Researcher: The target is a DUF3455 domain-containing protein from Actinoplanes: MAGVVATVAAVALNASAAEVPQSPGIPVPPVPESIAPKDGSTAIGVFRVTTGTQTYTCDTATGTFGAKSTPEARLAGAGGLVHHFAGPSWQYERDGSSVTGTMAKQSPREGTIPELLLTVTGHGGTGLLDRADQISRLQTSGGLRPTRTCSAGETVAVPYKAIYVFWDAP

The starting nanobody, numbered sequentially along its chain, is: EVQLVESGGGLVQAGGSLRLSCAASGSTLSDSKMRWYRQAPGKQRELVASIFIDGDTDYVDSVKGRFTISRDNAENTLYLQMNSLKPEDTAVYYCWDYDPPRGGKSYWGQGTQVTVSS

The two are predicted to dock like this:
């Protein structure tokens, strides 16, 4: 493929997982029934966004931002750190295991991007995330597409917060 | 000890069919979540299909409608029926078993080669 689509800026410095401060355990937030994971699922990881954005690109034809966004976020939880990036993809930094997902269901949340259930469609590496089948995005704030007009080629990274839960379905 | 042995791969013309088998020992498949993965040369291993303990199944979009995952609990064997095969399906196919009653560990088979010629 000619041309690297270069929105990946997150080559983190190599720190061993043992040197990274651990966040306190994060309880699984309430999950709206409309986006519930498969019955009997166990949360294998719960991570909150510590810094994150949803990046929107100007639709040249309309002069407004398109609805599609690209995530770039750092997540933290009791088990360590997760890098969340385009795909959408998540990589658990302690062991390098990763997942890619596709949105399956959403639940509107006033004033913010919606809460989501995603289905895992791919696994990389080996580790914690190997067992993940579904992912919830919960307790969202911010991240909304700007409503202003924009210029061709313009992008905007909109800050957001959320809690991500990785589910191991039975 | 859990052992998984894949079989049923081979060379097939585009449009053809194959049925892959994964015989399990040391694990009871009715209590397990199982998956098929595949890996083409020079590419990362990708998910193909999953089957859950309740019998629910998921597929990646590229194989939906062409592939069917199933298991036979009496034979303790996982299957992947692959129809309407395309050259892009050429890969080594692996079964994967996650067996919570046996310590919550995952196990991999050694793989079986599928080659689709046009």
């Amino acid at each position: 493929m000619a041309g690297v689509v270069a929105t990946v800026a997150a080559v983190a410095l190599n720190a061993s997982a043992a040197e990274v401060p651990q966040s306190p355990g994060i309880p699984v937030p309430p999950v709206p029934e409309s986006i519930a994971p498969k019955d009997g699922s166990t949360a294998i990881g719960v991570f909150r966004v510590t810094t994150g954005t949803q990046t929107y690109t100007c639709d040249t034809a309309t002069g407004t931002f398109g609805a599609k966004s690209t995530p770039e976020a750092r997540l933290a939880g009791a088990g360590g750190l997760v890098h969340h990036f385009a795909g959408p993809s998540w990589q658990y930094e302690r062991d390098g295991s990763s997942v890619t997902g596709t949105m399956a269901k959403q639940s509107p949340r006033e004033g913010t991007i919606p809460e989501l259930l995603l289905t895992v469609t791919g696994h990389g590496g080996t580790g914690l995330l190997d067992r993940a089948d579904q992912i919830s995005r919960l307790q969202t704030s911010g991240g909304l597409r700007p409503t202003r007009t924009c210029s061709a080629g313009e992008t905007v990274a909109v800050p957001y917060k959320a809690i991500y839960v990785f589910w191991d379905a039975p | 000890e859990v052992q998984l042995v894949e079989s049923g791969g081979g060379l097939v013309q585009a449009g053809g069919s194959l049925r892959l088998s994964c015989a399990a020992s040391g694990s009871t498949l009715s209590d397990s979540k199982m998956r098929w993965y595949r890996q083409a040369p020079g590419k990362q291993r990708e998910l193909v299909a999953s089957i859950f303990i309740d019998g629910d199944t998921d597929y990646v979009d590229s194989v939906k409608g062409r592939f069917t995952i199933s298991r036979d609990n009496a034979e303790n064997t996982l299957y992947l029926q692959m129809n309407s095969l395309k050259p892009e399906d050429t890969a080594v196919y692996y079964c994967w078993d996650y067996d919570p009653p046996r310590g919550g560990k995952s196990y991999w088979g050694q793989g079986t080669q599928v080659t689709v010629s046009s």

Modeller: All structures and outcomes here come from computation, not experiment.

Researcher: Are F52W, I53L and Y98Q together likely to hurt the interaction with the target?

Modeller: Yes, they likely hurt it badly. Originally, the binder's CDR2 residue F52 rests against target K38, D133, A169 and P170, its I53 holds target P170, and its CDR3 residue Y98 hydrogen-bonds to target R131 and D168. The variant has no reliable pose to explain the loss, so the starting design remains the template.

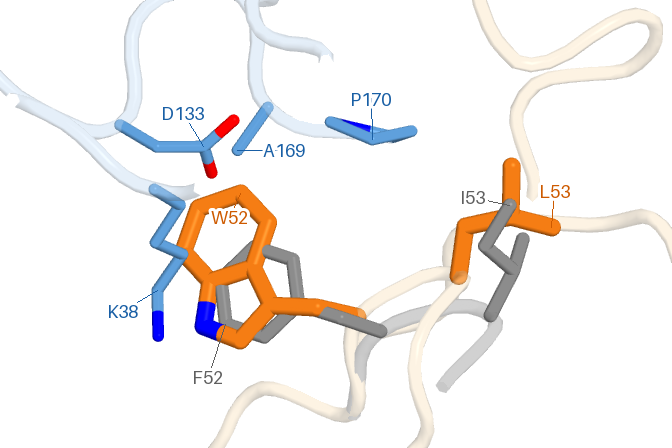
F52W and I53L overlaid on the earlier pose near K38, D133, A169 and P170, with old side chains gray, new ones orange and target residues blue. Dashes in these pictures mark polar contacts in a single prediction; only those that persist from model to model count as bonds in the text.

Researcher: What verdict would you give F52M, I53V and Y98R?

Modeller: Unfavourable; predicted binding goes down. The binder's R98 forms a salt bridge with target D168, and V53 still meets target P170. But M52 only grazes the surface the phenyl ring covered, and the tyrosine's hydrogen bonds are gone. The template stays.

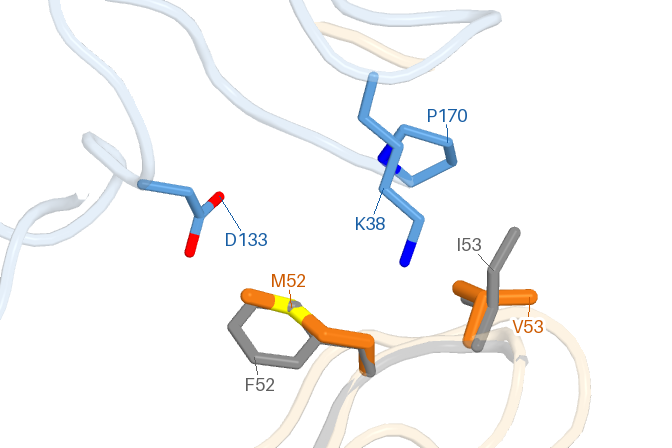
F52M and I53V near target K38, D133 and P170, overlaid on the new pose.

Researcher: Is it true that F52L, D56G and Y98R would leave binding unaffected?

Modeller: No, predicted binding drops. The binder's R98 again pairs with target D168, but L52 scarcely reaches target P170, and glycine removes the CDR2 salt bridge from D56 to target K38. The pose shifts, and the new charge pair apparently cannot cover these losses. None is kept.

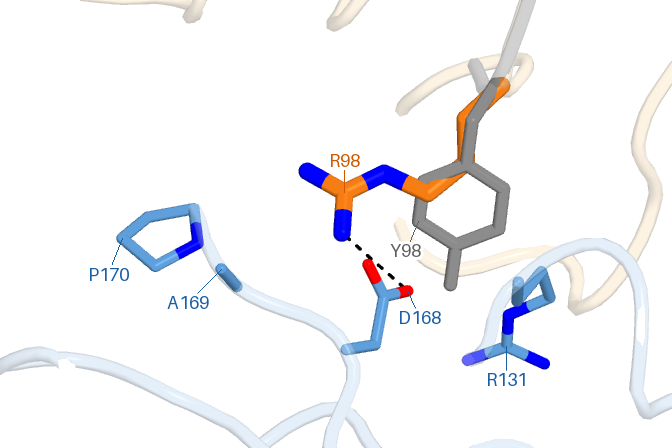
Y98R near target R131, D168, A169 and P170, overlaid on the new pose.

Researcher: Do F52V, I53L and D58S weaken the interaction?

Modeller: No, the modelled interaction is essentially unaffected. In CDR2, V52 retains only target P170, L53 loses it, and S58 gives up faint contacts with target K38 and T119. The binder repositions, with its R35 reaching target D168 and its Y37 bonding to the target's D130 backbone, which may compensate. The template stays.

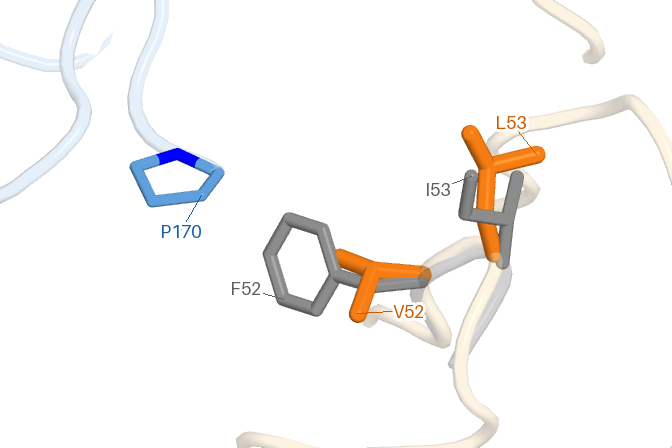
F52V and I53L near target P170, overlaid on the new pose.

Researcher: Is binding diminished in the D58V, P100R, G104N variant?

Modeller: No, it is predicted to be enhanced. In CDR3, P100 had no stable contact, whereas R100 forms a salt bridge and a backbone hydrogen bond with target D168 and lies against target P170. The binder's V58 settles on target strand residues T119 and T121, whose methyl groups plausibly suit valine. Its N104 makes no lasting contact. The credit cannot be divided, and all three enter the template.

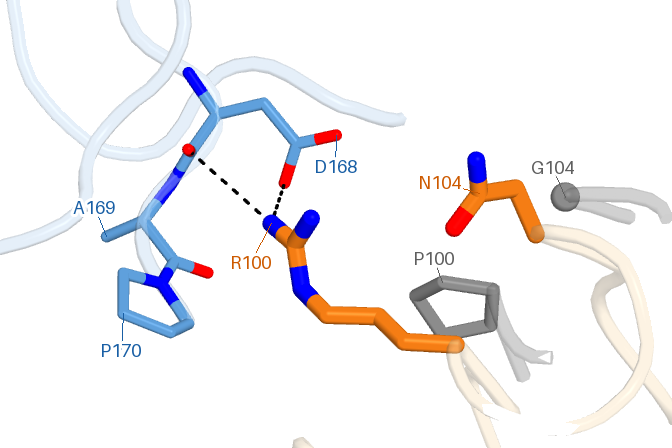
P100R and G104N near target D168, A169 and P170.

Researcher: Are R35Y, D54L and V58D likely to hurt the interaction?

Modeller: Yes, the predicted damage is large. In CDR1, R35 paired with target D133, bonded to the target's D130 backbone and lay against its H123; neutral tyrosine manages only a hydrogen bond to D133. The binder's D58 takes over from D54 in pairing with target K38, but loses valine's threonine contacts. The pose shifts, and the design is dropped.

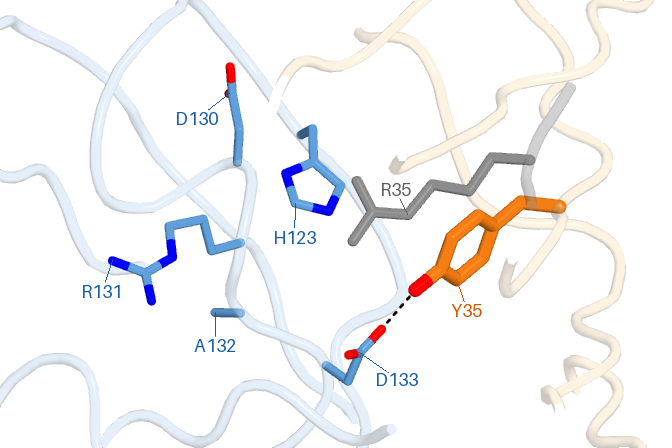
R35Y near target H123 and D130 through D133.

Researcher: What is your verdict on D56Y, Y98W and R100A?

Modeller: Strongly unfavourable; computed binding falls a long way. Salt bridges disappear from binder D56 to target K38 and from binder R100 to target D168. The binder's W98 rests on target R131 but lacks tyrosine's hydrogen bond to D168. Aromatic bulk seems a poor trade for these charge pairs, and the template stands.

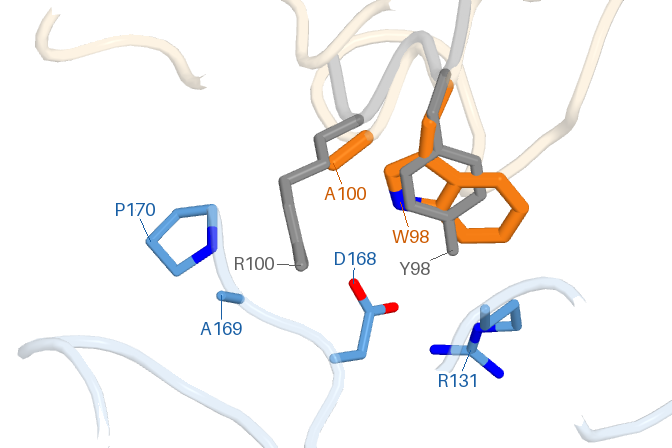
R100A and Y98W near target R131, D168, A169 and P170.

Researcher: Would D31E, Y98I and S106D leave binding unaffected?

Modeller: No, binding is expected to rise. The binder's I98 trades a hydrogen bond with target D168 for packing against R131 in a target helix, where arginine's aliphatic stem may suit isoleucine. In CDR3, D106 now brushes that arginine, while E31 in CDR1 stays out of contact. These modest changes don't clearly explain the gain, but all three join the template.

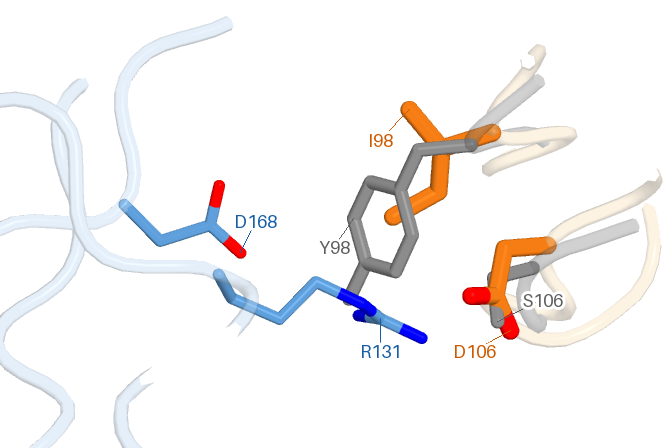
Y98I and S106D near target R131 and D168.

Researcher: Does reverting one substitution, with N104G, weaken the interaction?

Modeller: No, the predicted interaction is much the same. In the current template, the binder's N104 backbone hydrogen-bonds to target R131, whereas glycine only skims it. The asparagine seems dispensable, though the template retains it.

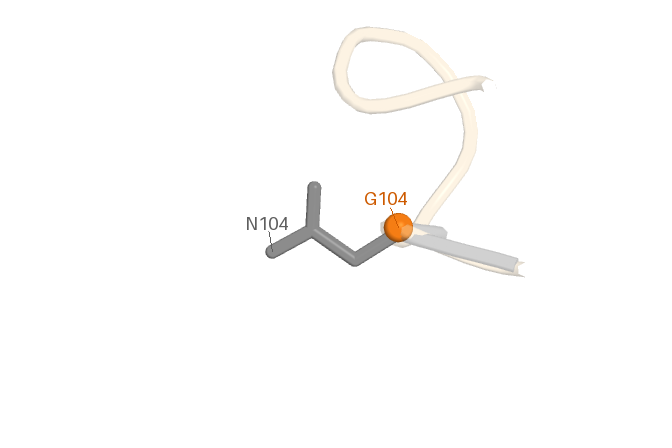
N104G overlaid on the new pose, with no target residue near enough to draw.

Researcher: Is binding diminished with I53L, I98E and N104K?

Modeller: No, it is undiminished in the prediction. The binder's L53 preserves the packing and backbone hydrogen bond with target P170. Its E98 gives up target R131 and sits near the like charge of target D168, while its K104 pairs with D168 but approaches positive R131. Attraction and repulsion may roughly cancel, and the template is unchanged.

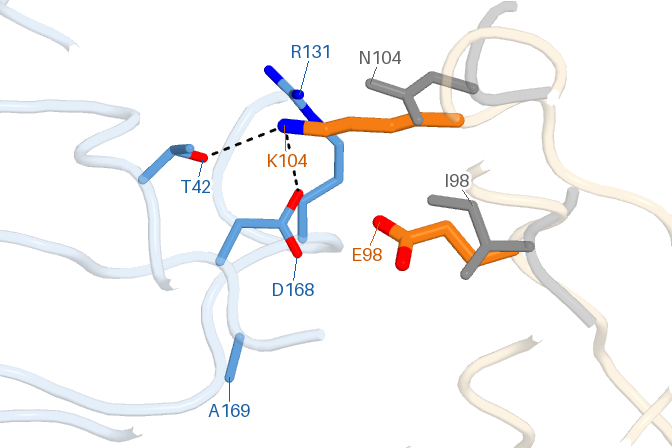
N104K and I98E near target T42, R131, D168 and A169.

Researcher: Are R35S, F52I and V58Y likely to hurt the interaction?

Modeller: Yes, probably severely. The binder's short S35 loses arginine's bonds to target D133 and D130. Its I52 keeps only target K38, and its Y58 moves from target T119 to D133 as the pose shifts. Losing the arginine is a plausible cause, though this design doesn't isolate it. Nothing carries forward.

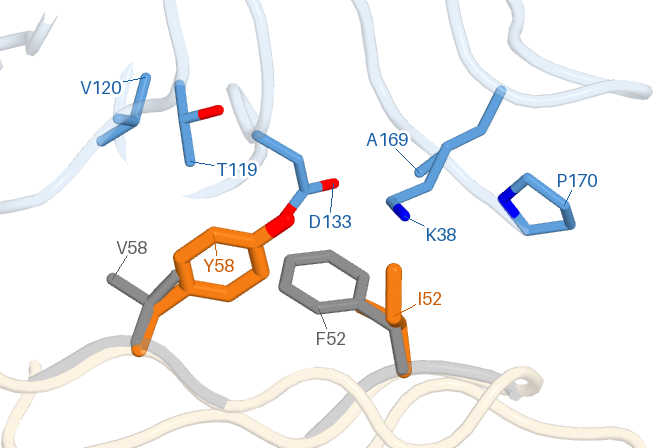
V58Y and F52I near target K38, T119, D133 and P170, overlaid on the new pose.

Researcher: How would you judge R35S, D54N and R100W?

Modeller: Very unfavourable; predicted binding drops sharply. These substitutions remove the binder charges paired with target D133, K38 and D168, respectively. That may explain the loss, but no dependable pose emerges to show new contacts. The template holds.

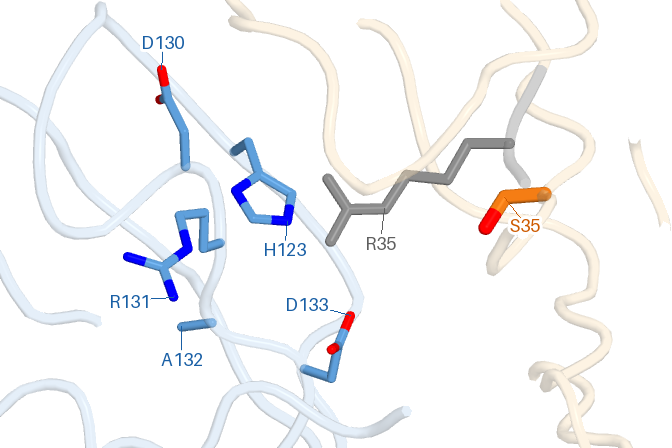
R35S near target H123 and D130 through D133.

Researcher: Would R35N alone leave binding unaffected?

Modeller: No, modelled binding drops. Shorter and uncharged, the binder's N35 holds neither target D133 nor the D130 backbone. The pose shifts, separating binder R100 from target D168 and bringing binder D99 near both D133 and D168. This isolates position 35 and suggests that arginine's reach and charge anchor the pose. The template keeps R35.

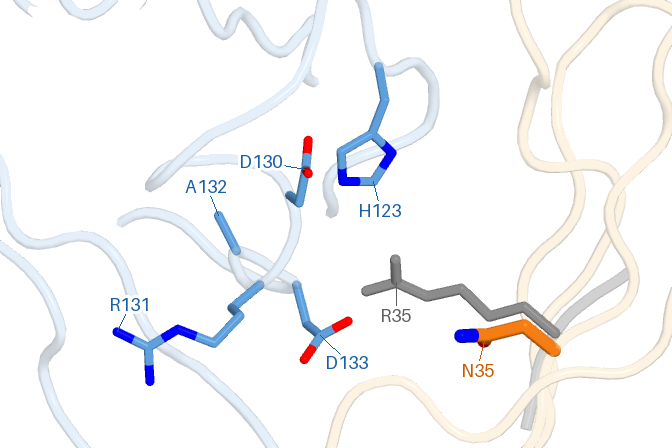
R35N near target H123 and D130 through D133.

Researcher: Does S32G weaken the interaction?

Modeller: No, the interaction is predicted to tighten. In CDR1, serine made no stable contact, and glycine only brushes target P170. However, the binder's neighbouring K33 gains a hydrogen bond to the target's R131 backbone, and its N104 packs against that arginine. Glycine's flexibility may let the loop seat better. S32G joins the template.

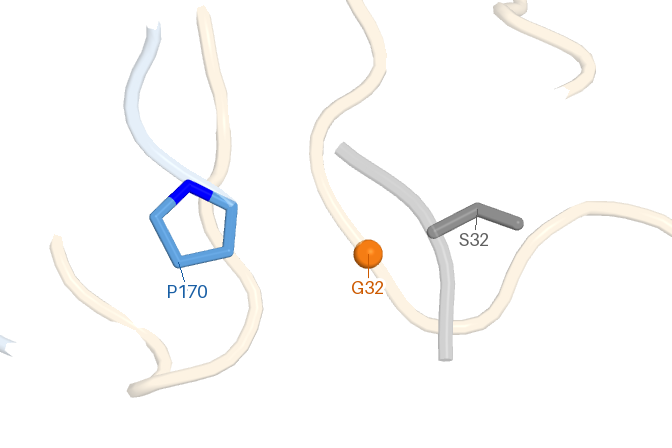
S32G near target P170.

Researcher: Is binding diminished with E31D, R100P and N104P?

Modeller: Yes, it is diminished in the prediction. Binder position 31 touches nothing either way, but P100 loses the salt bridge to target D168 and the hydrogen bond to the target's A169 backbone. The binder's P104 hardly meets target R131, and its K33 loses the backbone bond there. Since position 104 tolerated glycine, losing R100 seems the likeliest cause. The template stays.

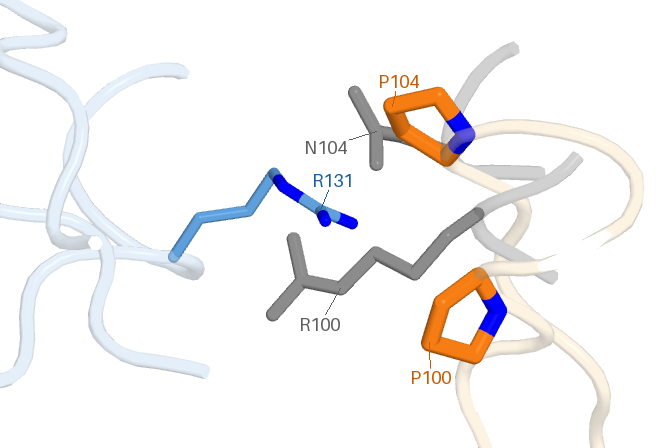
E31D's companion substitutions R100P and N104P near target R131, overlaid on the new pose.

Researcher: Which design comes out best overall?

Modeller: The one carrying D31E, S32G, D58V, Y98I, P100R, G104N and S106D, predicted to bind far better than the start: EVQLVESGGGLVQAGGSLRLSCAASGSTLSEGKMRWYRQAPGKQRELVASIFIDGDTVYVDSVKGRFTISRDNAENTLYLQMNSLKPEDTAVYYCWDIDRPRGNKDYWGQGTQVTVSS

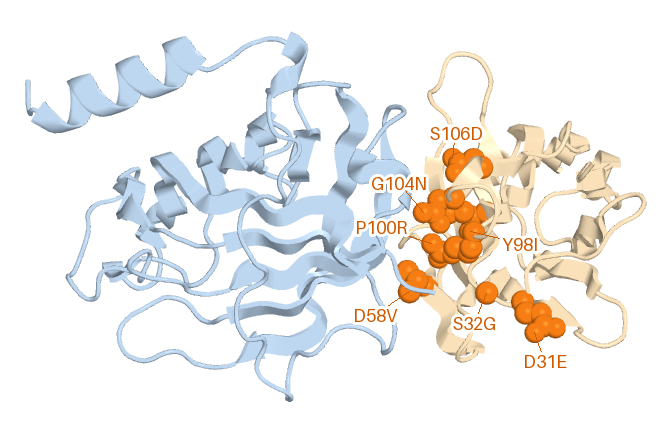
The final complex, with the target pale blue, the binder pale orange and side chains that differ from the start as orange spheres.

Researcher: What does this target want from a binder?

Modeller: The predictions favour long, positive side chains at binder positions 33, 35 and 100, pairing with target D133 and D168 and bonding to nearby backbone. The evidence is clearest for R35; K33 was never varied. They also favour aspartates at binder 54 and 56 facing target K38, and a flexible glycine at 32.

Around these charges, the favoured binder has hydrophobic packing: F52 against target K38, D133 and A169, isoleucine or leucine at 53 against target P170, V58 against target T119 and I98 against target R131. Binder position 104 appears tolerant.

Avoid replacing the binder's R35 or R100 with uncharged residues, or giving up its salt bridges for aromatic bulk. Treat its F52 cautiously too: no design replacing it improves predicted binding, although all carry other substitutions.